# Reading a Mixed Surface: Binder Design on a Dioxygenase Beta Subunit

The target is the beta subunit of an aromatic-ring-hydroxylating dioxygenase from Alphaproteobacteria. Its chosen site poses a mixed chemical problem: greasy side chains lie close to acidic and basic ones, and stretches of backbone are open to hydrogen bonding. A binder has to cover the nonpolar parts without stranding the charges beside them. Every structure here is a computed model, and computation, not experiment, judged whether each change raises, lowers or preserves binding.

Target sequence: MTQKITLEEAAALLWQEADLLDHREYDAWLNLWSDDGIYVVPIEKGVEDFANRLNYAYDDGEMRRMRVARLKSSYSMSAIAAADTIRTVSRFVVTGERSNEIDIRAAQILVEYRRDKTRPIAANVDVTVRRTENGLKLVKKVIWLAHSEEAVSGVGYLL

Starting binder sequence: DDDEDVLLSFEYRLKNPDGKSATYLKARVFKEDGRLMQIVYVLDKEEGEYVIASENYIKESIVKALKKYVKEAAENGSENIEVEEIVFLD

Structure prediction before any mutation:
């Protein structure tokens, strides 16, 4: 059954995603994704030829699983200072629609707390959500970091 | 087959249309424990040194695409980047 996805449904999925990531529920986060979904943190602003460019991250399903495995290993080795994060996702705008997919743009503001320091990480995110027989799934998330072209030490957590 | 083990290192400058401060990036791809790893560095202009911006496992197909991209940009030019150095280590 194919019903159009409402903005409210897509927003709820993104809020669920944010909650899972900020509580390090990585396996649940992986389950939000369709197998063909793409997670991207671009470097070059406005350039969407992701597979043919250098990115901070560019993950298909296999690579997302490997990234989670690495994060769980680092988290388990407590000697590596893991950052605590709290993020909000807001300002949802529909940018495209199809019978079983919706494209939305949102603001993601994340505060990282690590080693007694905080830093804000701001991004515009482009997300595609698909209705499947198993519910709503992420198909694409592109995290356009505000500082993507500036020297900022790396982000070790999922955005 | 030989491309599967290629180490790649390159440095490029992001072009700024207005000619303001440039951003310099360096990427290195190497094999670690049987897997391809990519490290991206960004030049910290205040400190005068590169800092790690990201570190990822990466697929061979993406490494091949990156190699092609930087080679084409160096040889034919690019609207978005200016390649400063390429080293294909293999």
């Amino acid at each position: 059954m194919t019903q159009k996805i409402t903005l409210e449904e897509a927003a709820a999925l993104l809020w669920q995603e944010a909650d899972l990531l900020d509580h390090r529920e990585y396996d649940a986060w992986l389950n939000l994704w369709s197998d063909d979904g793409i997670y991207v943190v671009p470097i070059e602003k406005g350039v969407e030829d992701f597979a043919n460019r250098l990115n901070y991250a560019y993950d298909d399903g296999e690579m997302r699983r490997m990234r989670v495995a690495r994060l769980k290993s680092s988290y388990s080795m407590s000697a590596i200072a893991a950052a605590d994060t709290i993020r909000t996702v807001s300002r949802f705008v529909v940018t495209g629609e199809r019978s079983n997919e919706i494209d939305i743009r949102a603001a993601q503001i994340l505060v990282e707390y690590r080693r007694d320091k905080t830093r804000p990480i701001a991004a515009n995110v482009d997300v595609t959500v698909r209705r499947t027989e198993n519910g709503l799934k992420l198909v694409k998330k592109v995290i356009w970091l505000a500082h993507s072209e500036e020297a900022v030490s790396g982000v070790g957590y999922l955005l | 087959d030989d491309d599967e083990d290629v180490l790649l290192s390159f440095e490029y400058r992001l072009k700024n249309p207005d000619g303001k401060s440039a951003t310099y990036l360096k990427a290195r791809v190497f094999k670690e424990d049987g897997r391809l790893m990519q490290i991206v560095y960004v030049l910290d202009k205040e400190e005068g040194e590169y800092v790690i911006a990201s570190e990822n496992y990466i697929k061979e197909s993406i490494v091949k695409a990156l190699k092609k991209y930087v080679k084409e940009a160096a040889e034919n030019g690019s609207e978005n980047i200016e390649v400063e150095e390429i080293v294909f280590l293999d």

On the target, I43, L54, Y56 and Y58 offer nonpolar or aromatic surface. E44, D60, E62, E149 and E150 bring negative charge, while R53, R67 and R70 bring positive charge. The 90-residue binder meets them with a sheet and a helix. Each variant below is compared with the parent, the best design so far.

## The sheet over L54 and the loop near E149

The first variant is Y12T/A27I/N56E. In the parent, binder Y12 (first strand) and A27 (second strand) both pack against target L54. Binder N56, on the fourth strand, hydrogen-bonds to target R67 and to the backbone of target Y56. The variant is predicted to bind much more weakly, so the parent stays. The model finds no reliable placement for it, so its new contacts cannot be read. One plausible factor is the loss of the aromatic ring at position 12, but the three mutations are not separated.

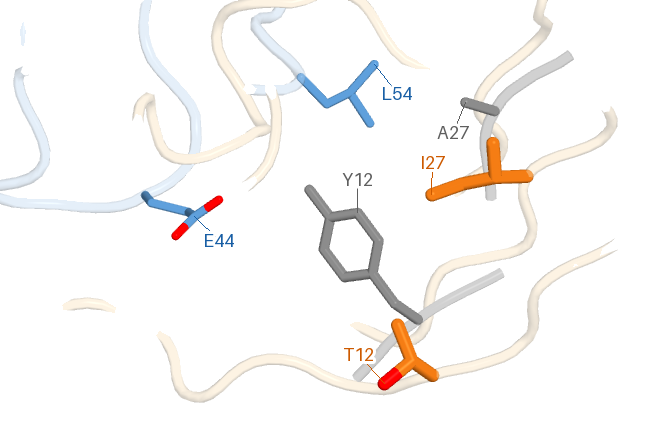
Y12T and A27I, laid onto the parent's pose, near target E44 and L54, with the old side chains gray, the new ones orange and the target's residues blue. Dashes in these pictures mark polar contacts in a single prediction; some don't hold up in repeat predictions, and the text doesn't count them.

Next comes N16Y/L25R. Binder N16 sits in a loop with no lasting target contact, while L25, on the second strand, packs against target I43. Predicted binding is reduced, and the parent is kept. Y16 now rests on target E149, and R25 hydrogen-bonds to target Y56 and to the backbone of S148. R25 no longer packs on I43, however, and binder T23 loses its hydrogen bond to the backbone of E149. Probably a charged side chain suits this nonpolar spot poorly.

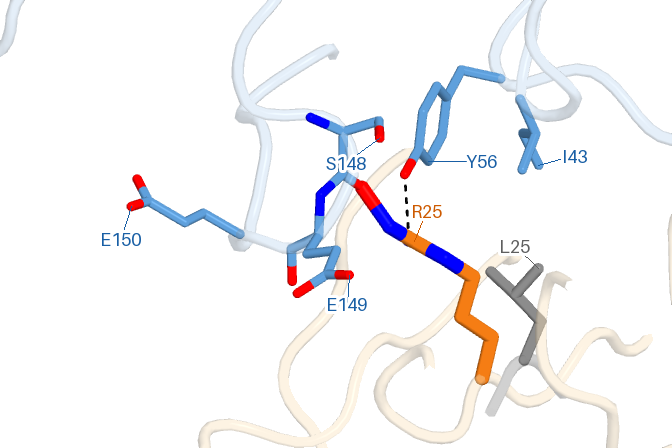
L25R beside target I43, Y56, S148, E149 and E150.

The third variant is S9A/N16Y/Y69F. Neither S9, on the first strand, nor N16 has a steady contact. Y69, on the first helix, hydrogen-bonds to target E44 and packs against target R53. Predicted affinity is essentially unchanged, and the parent remains. F69 keeps the R53 contact but gives up the bond to E44, while Y16 only grazes E149 and E150. The polar bond from position 69 may therefore matter little, unless another of the mutations makes up for it.

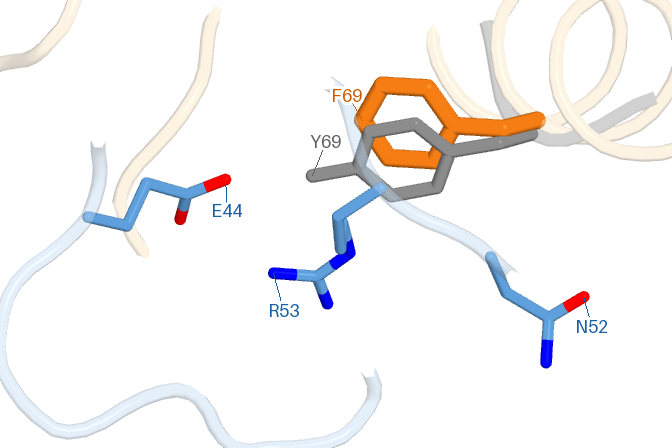
Y69F near target E44, N52 and R53.

## The central strands and the helix beside Y58

V42A/I62V trims two nonpolar side chains. Binder V42, on the third strand, packs against target Y56 and A151; I62, on the helix, packs against target Y58. The predicted effect is neutral, and the parent is not replaced. A42 retains A151 but loses Y56, and V62 still covers Y58. Both positions seem to accept a slightly smaller nonpolar group, at least together.

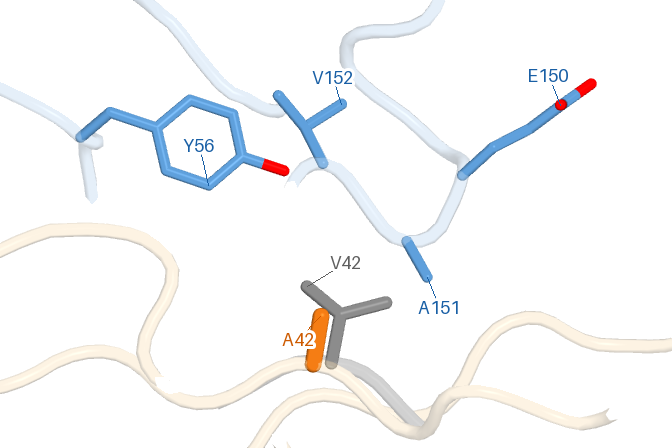
V42A near target Y56, E150, A151 and V152.

In D44F/A53L/N56D, binder D44 (third strand) starts out against target A151 and A53 (fourth strand) against target Y56. N56 holds its bonds to R67 and the backbone of Y56. This variant ranks far lower in the predictions, leaving the parent in place. Again the model gives no dependable pose, so the contacts cannot explain the drop. The added size of leucine at position 53 is one possible strain among three changes.

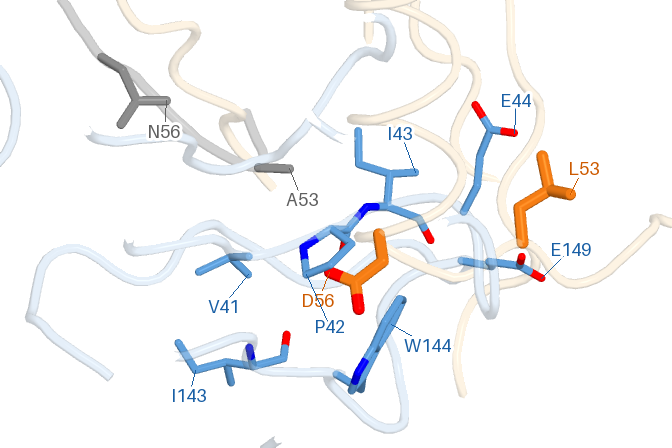
N56D and A53L, laid onto the parent's pose, with target V41, P42, I43, E44, I143, W144 and E149.

L14K/V42Y/I62F touches three strand and helix positions. Binder L14, on the first strand, packs against target E44 and E149; V42 and I62 have the contacts already described. The variant is predicted to bind more weakly, and the parent carries on. K14 gains a salt bridge with E149, Y42 reaches A151, V152 and S153, and F62 covers A51 and Y58. Meanwhile, binder L66 loses R53 and Y69 loses its bond to E44. The contacts do not show which mutation is at fault, only that a new salt bridge is not enough to rescue the set.

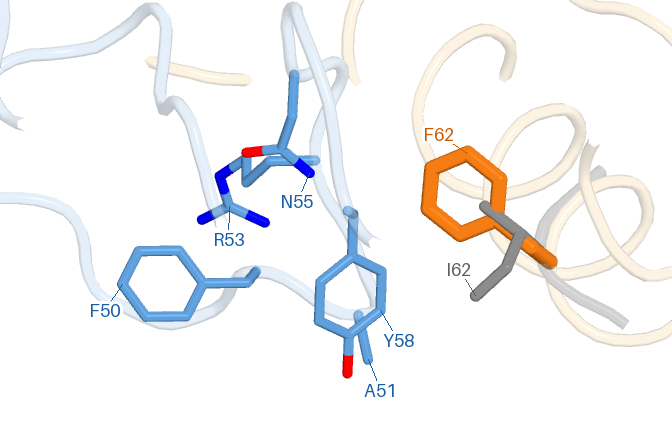
I62F near target F50, A51, R53, N55 and Y58.

N16Y is now tried alone, replacing a loop asparagine that has no steady partner. Predicted binding is unchanged, and the parent stays as it is. Y16 packs on target E149 and hydrogen-bonds to its backbone, yet these gains bring no predicted benefit, perhaps because the loop lies at the margin of the interface. The result also sheds light on N16Y/L25R: with Y16 neutral by itself, the loss in that pair points to L25R.

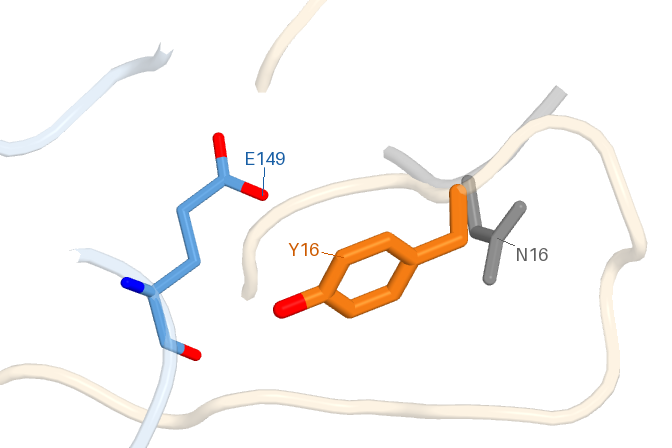
N16Y beside target E149.

## The strand along Y56

V40I/A53M/S54R enlarges three side chains. Binder V40, on the third strand, packs against target L54 and Y56. On the fourth strand, A53 packs against Y56, and S54 both packs there and hydrogen-bonds to the Y56 backbone. The predicted effect is strongly negative, so none of the three is adopted. I40 adds a contact with I43, and M53 reaches V152. R54 finds the backbones of V155 and Y157 but lies close to target R67, and N56 loses both of its hydrogen bonds. Repulsion between the two arginines is a likely contributor, though the mutations arrived together.

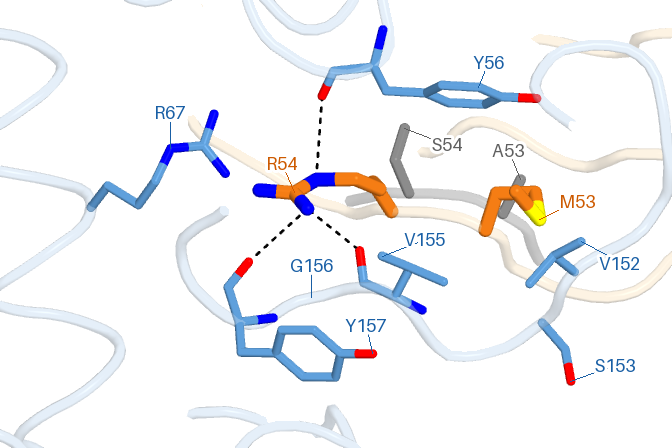
S54R and A53M near target Y56, R67, V152, S153, V155, G156 and Y157.

F10L changes a first-strand phenylalanine that packs against target L54. The variant ranks level with the parent in predicted binding, and the parent is retained. L10 has no steady target contact, and binder Y69 loses its bond to E44. Other nonpolar side chains still cover L54, which may be why the smaller residue costs nothing noticeable.

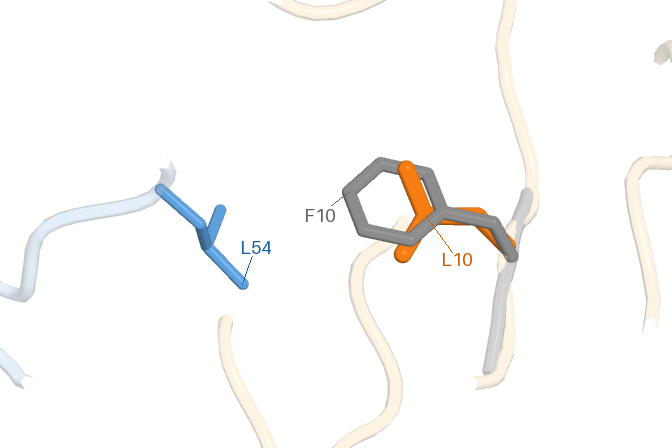
F10L near target L54.

A53V, also a single mutation, adds modest bulk where binder A53 packs against target Y56. Predicted affinity neither rises nor falls appreciably, and the parent holds its place. V53 keeps the Y56 contact, while neighboring N56 loses its bonds to R67 and to the Y56 backbone. A slightly larger nonpolar group appears tolerable here, and those two bonds may be worth less than they look.

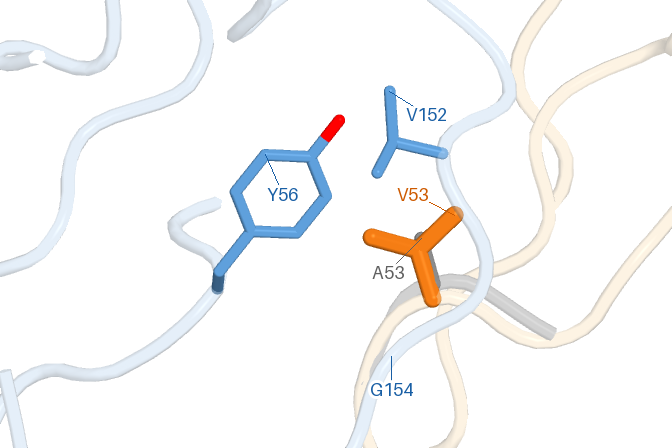
A53V near target Y56, V152 and G154.

## The acidic loop and the helix face

M37L/K59F/A65P spans strand, loop and helix. Binder M37, on the third strand, only brushes target R70. K59, in a loop, forms salt bridges with target D60 and E62 and packs against M63. A65, on the helix, packs against target N52. Predicted binding is sharply reduced, and the parent is unchanged. L37 and P65 keep their predecessors' contacts, whereas F59 still packs on D60 and M63 but has no charge to offer the acids. That lost charge probably hurts, although the other two mutations cannot be cleared.

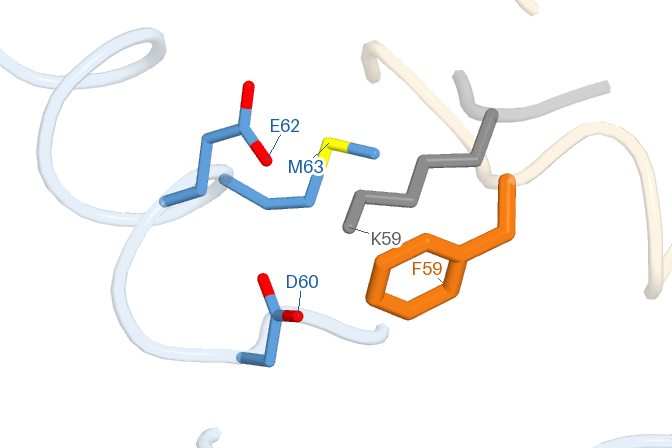
K59F near target D60, E62 and M63.

N16Y/N56S/Y69F combines the loop change and the helix change with a new one at binder N56, which bonds to target R67 and the Y56 backbone. It is predicted to bind more tightly, and all three mutations pass into a new parent. S56 preserves both bonds, F69 keeps R53, and Y16 only skims E149 and E150. Elsewhere, binder Y12 gains a hydrogen bond to E44, and the backbone of binder E55 gains one to R67. Because N16Y alone was neutral, as was its combination with Y69F and S9A, N56S is the likeliest source of the gain. The contacts at position 56 itself do not explain it.

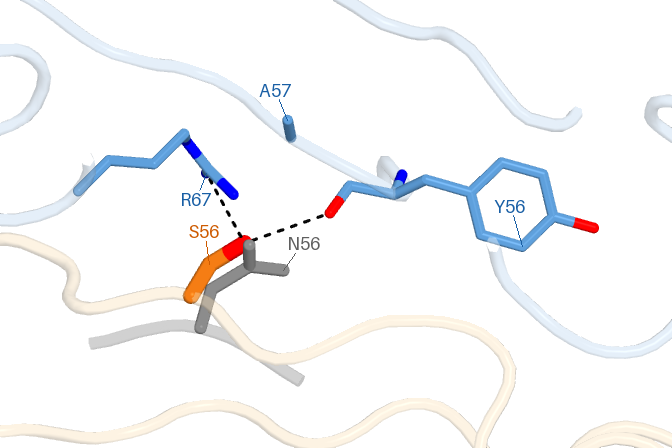
N56S near target Y56, A57 and R67.

From this parent, M37D/Q38F/L66W is built. Binder M37 now packs against target R70. Q38, beside it on the third strand, packs against L54 and hydrogen-bonds to the backbone of target N55. L66, on the helix, packs against R53 and L54. The variant ranks far lower in predicted binding, and the parent goes forward untouched. D37 forms a salt bridge with R70 and W66 hydrogen-bonds to the R53 backbone, but F38 keeps only L54. Losing the polar side chain at position 38 may be part of the cost; the set does not isolate it.

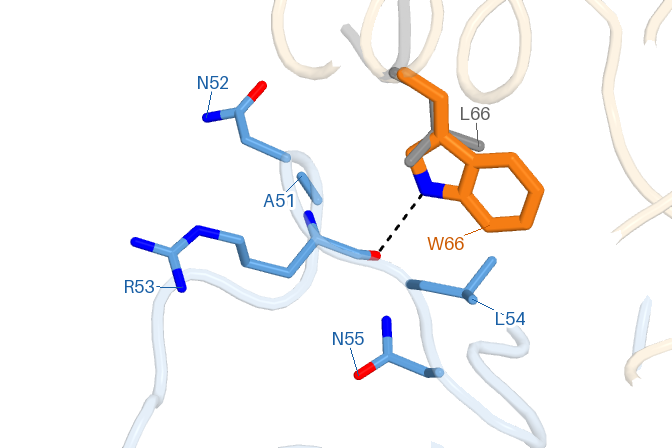
L66W near target A51, N52, R53, L54 and N55.

## The helix at N55 and the first strand

T23K/I62Y pairs a strand mutation with a helix mutation. Binder T23, on the second strand, packs against target E149 and E150 and hydrogen-bonds to the E149 backbone. I62 packs against A51 and Y58. Predicted binding is improved, and both mutations enter the parent. K23 makes only passing contact with Y56 and H147. Y62 covers A51, R53 and Y58 and adds hydrogen bonds to N55 and to the backbones of R53 and N55. Tyrosine probably suits this patch because it is both aromatic and polar, though K23's share is unknown.

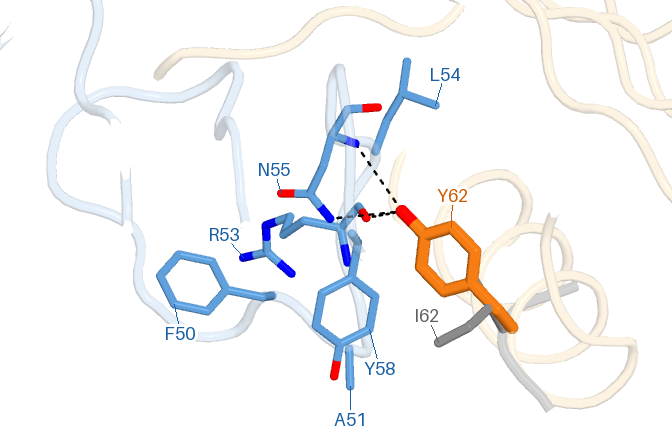
I62Y near target F50, A51, R53, L54, N55 and Y58.

Y12F removes one hydroxyl from the first-strand tyrosine that packs against target L54. The predicted effect is positive, and F12 becomes part of the parent. It still packs on L54; nearby, binder V40 gains I43 and N80 gains a hydrogen bond to E44, while F10 loses L54 and L14 loses E44. As this is a single mutation, the gain belongs to it, and the likely reason is that a fully nonpolar ring is a better match for leucine.

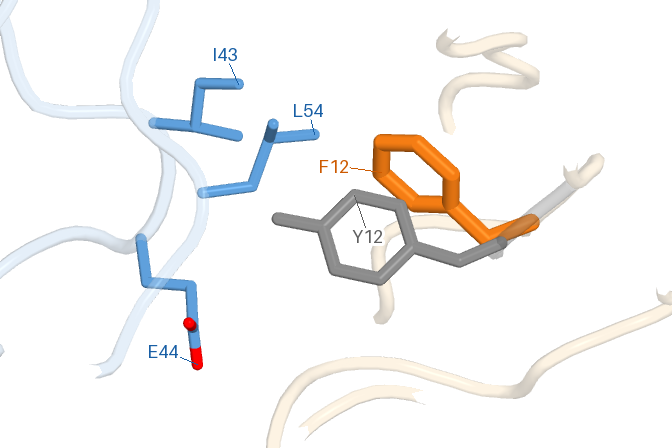
Y12F near target I43, E44 and L54.

A65L/L66G shifts bulk between helix neighbors. Binder A65 lightly touches target A51 and N52, and L66 packs against L54. Predicted affinity decreases greatly, so the parent stands. L65 touches the same residues as before, but G66 has no steady contact. Removing the nonpolar side chain at position 66 is a reasonable explanation, with A65L's part unresolved.

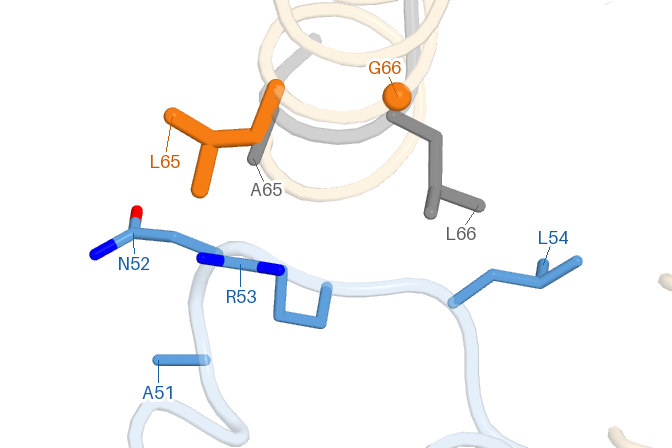
A65L and L66G near target A51, N52, R53 and L54.

The overall best is therefore the parent that gained Y12F. It differs from the start by Y12F, N16Y, T23K, N56S, I62Y and Y69F, and it is predicted to bind far more tightly than the starting design.

Final binder sequence: DDDEDVLLSFEFRLKYPDGKSAKYLKARVFKEDGRLMQIVYVLDKEEGEYVIASESYIKESYVKALKKFVKEAAENGSENIEVEEIVFLD

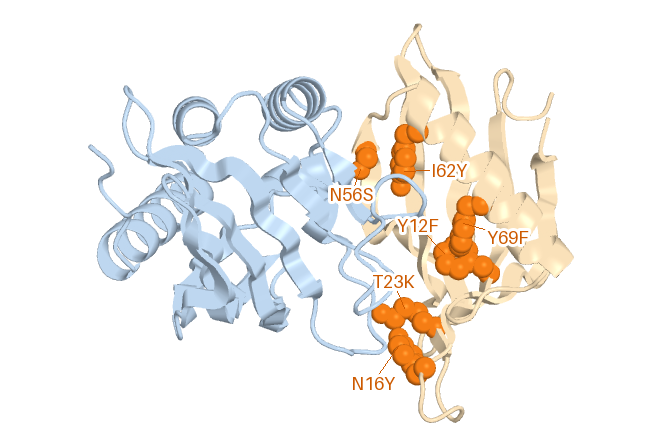
The whole final complex, with the target pale blue, the binder pale orange and the side chains that differ from the start shown as orange spheres.

## What this site wants from a binder

Around target L54 and I43, the predictions favor nonpolar side chains. Phenylalanine at binder position 12 has the clearest support, since it improves on tyrosine alone. Leucine at 25 is favored over arginine, and leucine at 66 over glycine or tryptophan, though both replacements at 66 came in company. Position 10 is more forgiving.

Beside target Y58 and N55, position 62 favors an aromatic side chain that can also hydrogen-bond. Tyrosine appears in an improving pair, valine in a neutral one and phenylalanine in a weaker trio.

Along target Y56, small side chains look safest. Valine at 53 is tolerated, while leucine and methionine occur only in much weaker sets. Serine is favored at 54, where arginine would crowd R67, and probably at 56, where aspartate and glutamate appear only in failing combinations.

Facing D60 and E62, the predictions favor keeping lysine at 59. Positions 16 and 69 accept change easily, and the value of lysine at 23 remains open.

The broader lesson is that an added contact is not an added benefit. Several variants gain hydrogen bonds or salt bridges and are still predicted to bind more weakly, so a new polar group should not cost the interface its nonpolar cover.